Refining an antibody Fv against a molybdopterin synthase subunit

The target is the molybdopterin synthase sulfur carrier subunit of a Chloroflexota bacterium, or possibly one domain of it. All structures and binding effects here are model predictions, and experiments might show otherwise.

Target: MRIKVRGFLTVREVLGGPKELTLEMNEATIAGLLRELSIQFGESFEKMFFDPESGVVNGQVAILVNGRHHSHLPDGLNTVLKDGDDVALFPPIAGG

Starting design: VH: QVQLQQSGPELVRPGASVKMSCKASGYTSTSLLIHWVKQRPGQALEWIGMIWSLLLEITLNQKFRGKATLNVDKSSNTAYMQLSSLTSEDSAVYYCARDRGPIDYWGQGTTLTVSS VL: DIQMTQSPASLSASVGETVTITCRASENINDNLTWYQQKQGKSPQLLVYNADNLAEGVPSRFSGSGSGTQFSLKINSLQPEDFGGYFCQHRISGRLTFGGGTKLEVK

Binder residues carry H: or L: for the heavy or light chain, numbered sequentially along each; target residues have no prefix.

The Fv sits across a target helix. H:L33, H:M50 and H:W52 surround R35, which forms a salt bridge with H:E57. In CDR-H2, H:L54 and H:L55 lie against F50, and nearby H:S31 hydrogen-bonds to E46. CDR-L3 meets M25 and N26, and its L:R91 pairs with E36. This is the first working design.

1. H:D99L + L:G94V changes an aspartate that grazes I39 and a glycine whose backbone hydrogen-bonds to E36. The variant is predicted to associate far less readily than the working design. No reliable pose emerges, so contacts cannot explain the loss, although a branched valine may fit the CDR-L3 turn poorly.

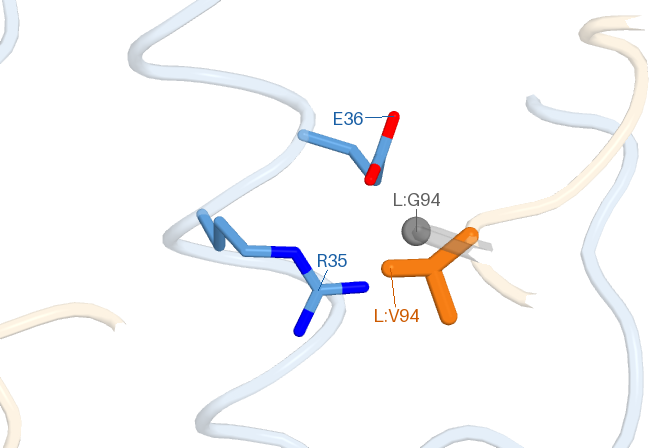
L:G94V overlaid on the earlier pose near R35 and E36, with old side chains gray, new ones orange and target residues blue. The close-ups each come from a single predicted structure, whose polar contacts are dashed; the text follows the consensus of the predictions, so the two can differ.

2. H:G101K + L:S93D replaces a glycine at the edge of I39 and a serine that hydrogen-bonds to N26 and R35. Predicted binding improves, and this becomes the working design. H:K101 lies along I39 and forms a salt bridge with E36, while L:D93 extends its contacts to M25 and the E27 backbone. Either the charge pairing or the broader loop contact could account for the gain.

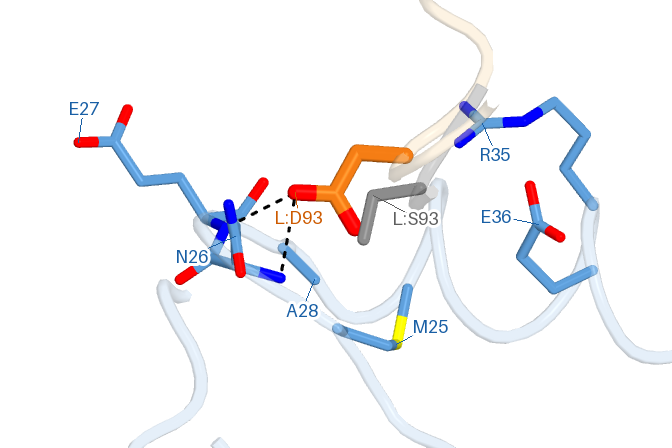
L:S93D beside M25, N26, E27 and R35.

3. H:E57D + L:I92L + L:D93S shortens the partner of R35, alters an isoleucine resting on M25 and N26, and removes the aspartate that reaches E27. With these in place, computed binding falls. H:D57 keeps the salt bridge and L:L92 adds E24, but L:S93 gives up M25 and E27, and H:K101 loses its bridge to E36. These losses apparently outweigh new bonds elsewhere, including one between H:R100 and E46.

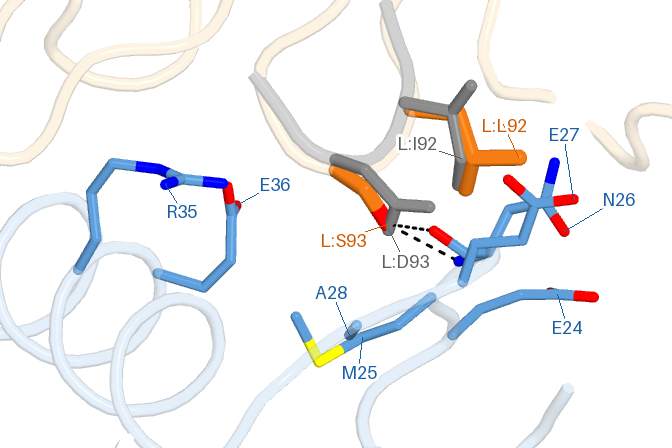
L:D93S and L:I92L alongside E24 through E27.

4. H:S29D + H:L54P changes a serine hydrogen-bonded to E46 and a leucine touching E46, F50 and G55. Set against the working design, the variant is predicted to be inferior. H:D29 only brushes E43 and E46, H:P54 retains just F50, and H:L55 loses its backbone bond to G55. Aspartate probably suits these acidic neighbors poorly, and proline may distort CDR-H2.

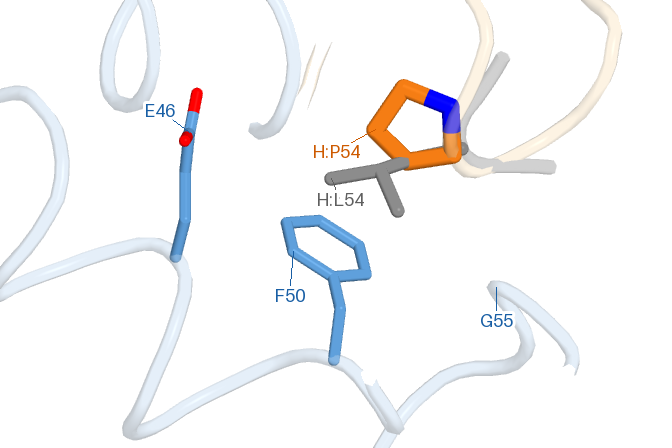
H:L54P near E46, F50 and G55.

5. H:R100Y + L:R91T replaces an arginine that skims I39 and another that pairs with E36 while lying close to the like-charged R35. With both installed, the Fv is expected to be a poorer binder. H:Y100 stays peripheral, and L:T91 makes no lasting contact. The pairing with E36 may be worth more than relief from repulsion by R35.

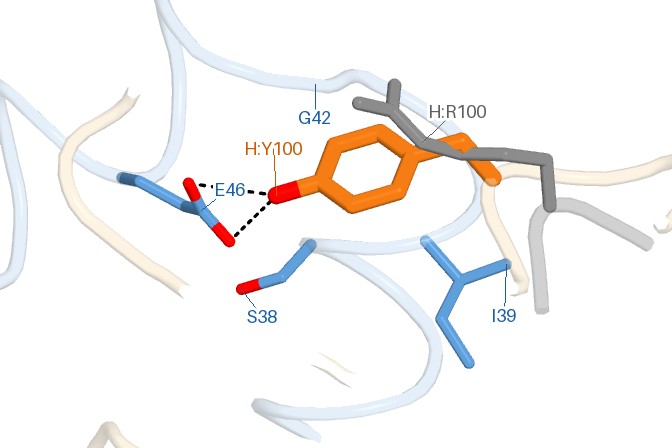
H:R100Y near S38, I39 and E46.

6. H:M50W + H:D99W + L:D93E enlarges the methionine against R35, the aspartate bordering I39 and the aspartate bonded to N26 and E27. The model has this variant associating much less readily, and it cannot place the Fv with confidence. The tryptophans might crowd the helix, but no contacts are available to confirm this.

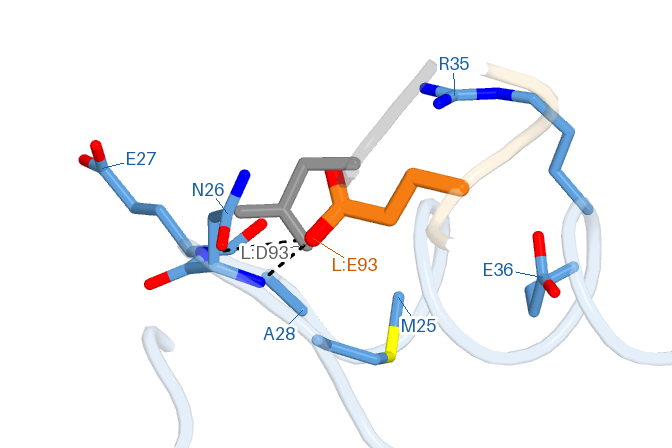
L:D93E with M25, N26, E27 and R35.

7. H:T28Y + H:W52I + H:K101Y alters a threonine on the fringe of E43, the tryptophan spanning L34, R35, S38 and F50, and the lysine paired with E36. Predicted binding deteriorates sharply, leaving no dependable pose. Isoleucine cannot cover the area of an indole ring and tyrosine lacks lysine's charge, so either is a plausible cause.

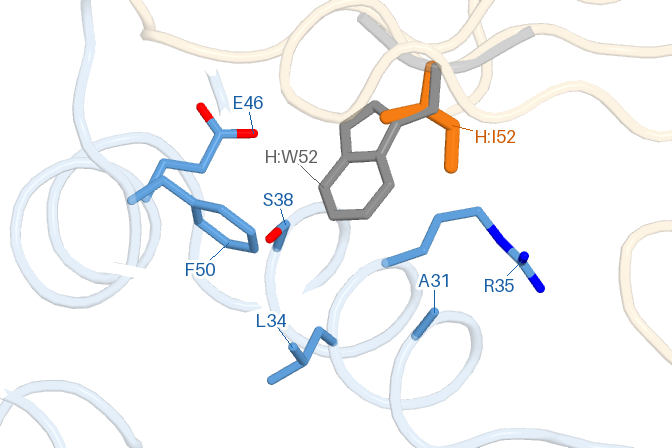
H:W52I overlaid on the earlier pose among L34, R35, S38 and F50.

8. H:E57D + L:D93P + L:G94P shortens the acid paired with R35 and substitutes prolines for the aspartate along M25 to E27 and a glycine now only grazing R35 and E36. Computed binding rises, making this the working design. H:D57 holds R35, while L:P93 rests against M25 and E36 and forms a backbone hydrogen bond with N26. H:K101 gains Q40 but loses its salt bridge, and H:L55 loses its bond to G55. The contacts give no clear explanation; the prolines may stiffen CDR-L3 in a shape that fits.

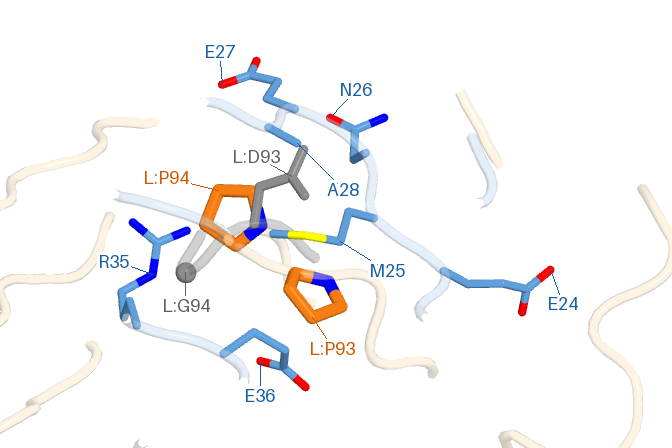
L:D93P and L:G94P beside M25, N26, E27 and E36.

9. H:S31D + H:L33F + H:L54Y changes the serine bonded to E46, the leucine over R35 and I39, and the leucine against E46, F50 and G55. Compared with the working design, its predicted binding is far inferior. The pose shifts, H:D31 and H:Y54 make no steady contact, and H:F33 keeps only R35. Repulsion from E46 and the bulk of the new rings could both contribute.

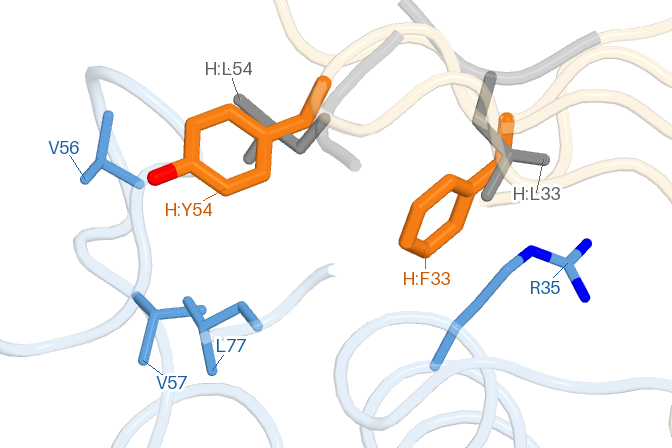
H:L54Y and H:L33F with R35, V56, V57 and L77, the earlier binder overlaid on the new pose.

10. H:K101F + L:I92L + L:P94S replaces the lysine against Q40, the isoleucine on M25 and N26, and a proline lightly touching N26, E27 and R35. The result is expected to be a much poorer binder, and its position is uncertain. As in design 7, an aromatic ring at H:101 accompanies loss of the pose, though neither design isolates it.

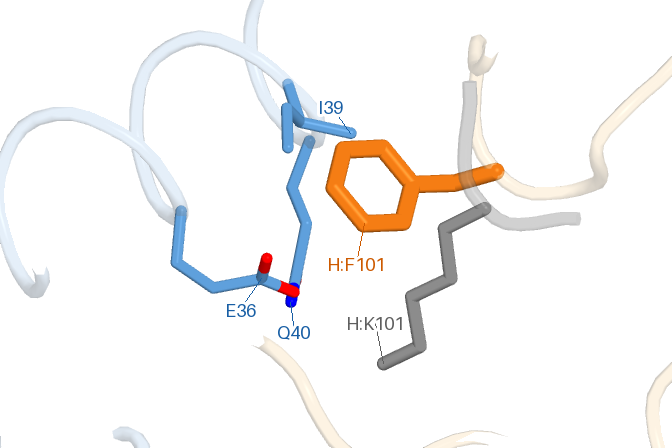
H:K101F overlaid on the earlier pose near E36, I39 and Q40.

11. H:S29D + L:I92L + L:P94V changes a serine now skirting E43 and E46, along with the same CDR-L3 isoleucine and proline. This variant is predicted to associate far less readily. L:L92 preserves its contacts and L:V94 meets R35, but H:D29 sits near the like charge of E43, and H:L55 lets go of L77 while regaining G55. Repulsion and a less constrained CDR-L3 are likely contributors.

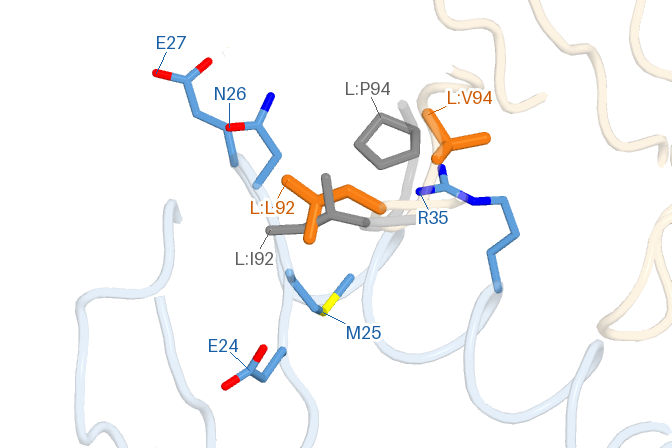
L:I92L and L:P94V near M25, N26, E27 and R35.

12. H:L55D + H:D99E alters the leucine nestled among A31, F50 and L77 and the aspartate now resting on I39. Modelled binding deteriorates greatly, and no convincing pose is found. Burying a carboxylate in that nonpolar patch should be costly, although every design that changes H:D99 has also lost its pose.

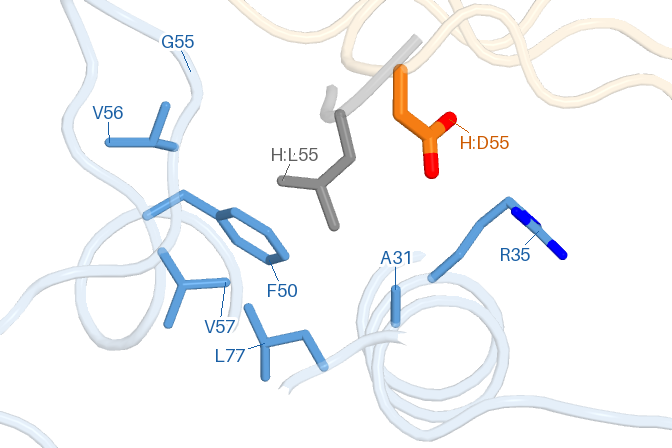
H:L55D among A31, F50, V56 and L77.

13. L:N30P + L:P93V changes an asparagine in faint contact with R2 and the proline that meets M25, N26 and E36. With these in place, predicted binding falls. L:P30 reaches E24, and L:V93 still touches M25 and E36, but the backbone bond to N26 disappears and L:I92 leaves M25. Proline at L:93 may help keep the loop aligned.

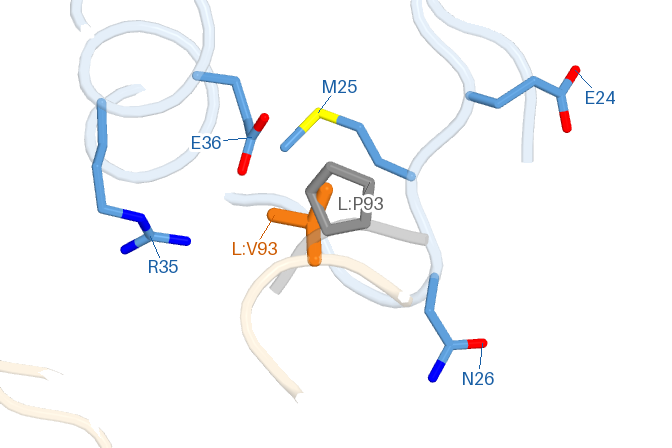
L:P93V beside M25, N26 and E36.

14. H:S31N + L:R91H replaces the serine bonded to E46 and the arginine paired with E36. Against the working design, its computed binding is markedly inferior. H:N31 maintains the hydrogen bond, whereas L:H91 has no persistent contact, and CDR-H2 loses contacts with G55 and L77. H:K101 regains its bridge to E36, yet together with design 5 the result suggests that L:R91 is hard to replace.

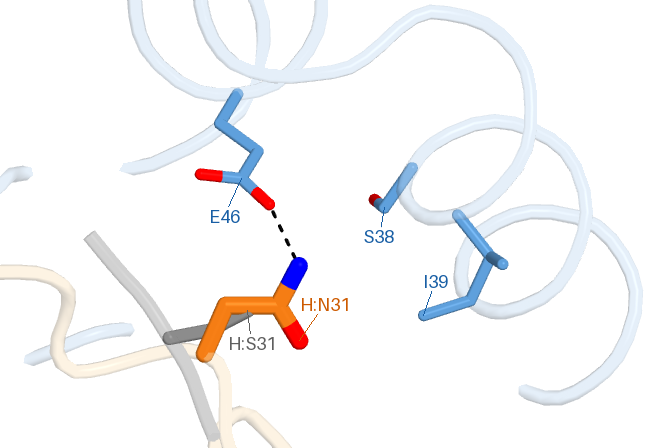
H:S31N near S38, I39 and E46.

15. H:T30N + H:R100G changes a threonine loosely bordering E43, E46 and K47 and the arginine skimming I39. With both installed, the Fv is predicted to be a superior binder, and it becomes the working design. The H:N30 backbone hydrogen-bonds to E46, while H:K101 bridges to E36, lies along I39 and hydrogen-bonds to Q40. Glycine may give the adjacent lysine freedom to settle, though the mutations' separate effects are unknown.

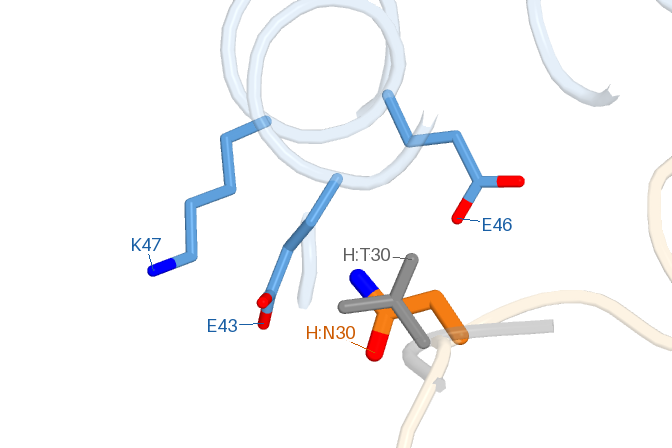
H:T30N near E43, E46 and K47.

Design 15 is the best overall, with a confidently modelled interface and far better predicted binding than the start. It carries H:T30N + H:E57D + H:R100G + H:G101K + L:S93P + L:G94P.

Final design: VH: QVQLQQSGPELVRPGASVKMSCKASGYTSNSLLIHWVKQRPGQALEWIGMIWSLLLDITLNQKFRGKATLNVDKSSNTAYMQLSSLTSEDSAVYYCARDGKPIDYWGQGTTLTVSS VL: DIQMTQSPASLSASVGETVTITCRASENINDNLTWYQQKQGKSPQLLVYNADNLAEGVPSRFSGSGSGTQFSLKINSLQPEDFGGYFCQHRIPPRLTFGGGTKLEVK

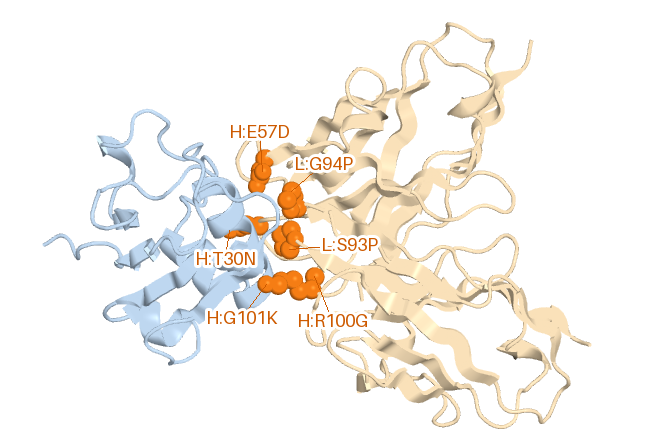
The final complex, with the target pale blue, the binder pale orange and side chains that differ from the start as orange spheres.

For this target, the predictions favor complementary charges along the helix: an acid at H:57 for R35, and L:R91 and H:K101 for E36. They favor retaining H:L33, H:M50 and H:W52 around R35, leucines at H:54 and H:55 over the F50 patch, and neutral polar residues at H:30 and H:31 beside E46. In CDR-L3, L:I92 and prolines at L:93 and L:94 follow E24 through E27, and L:R95 pairs with E27 in the final model.

Because mutations always come in combination, the cautions are inferences. The predictions argue against adding acids near E43 and E46 or in the nonpolar patch, placing aromatic rings at H:33, H:50, H:54 or H:101, shrinking H:W52, and replacing H:D99 or L:R91.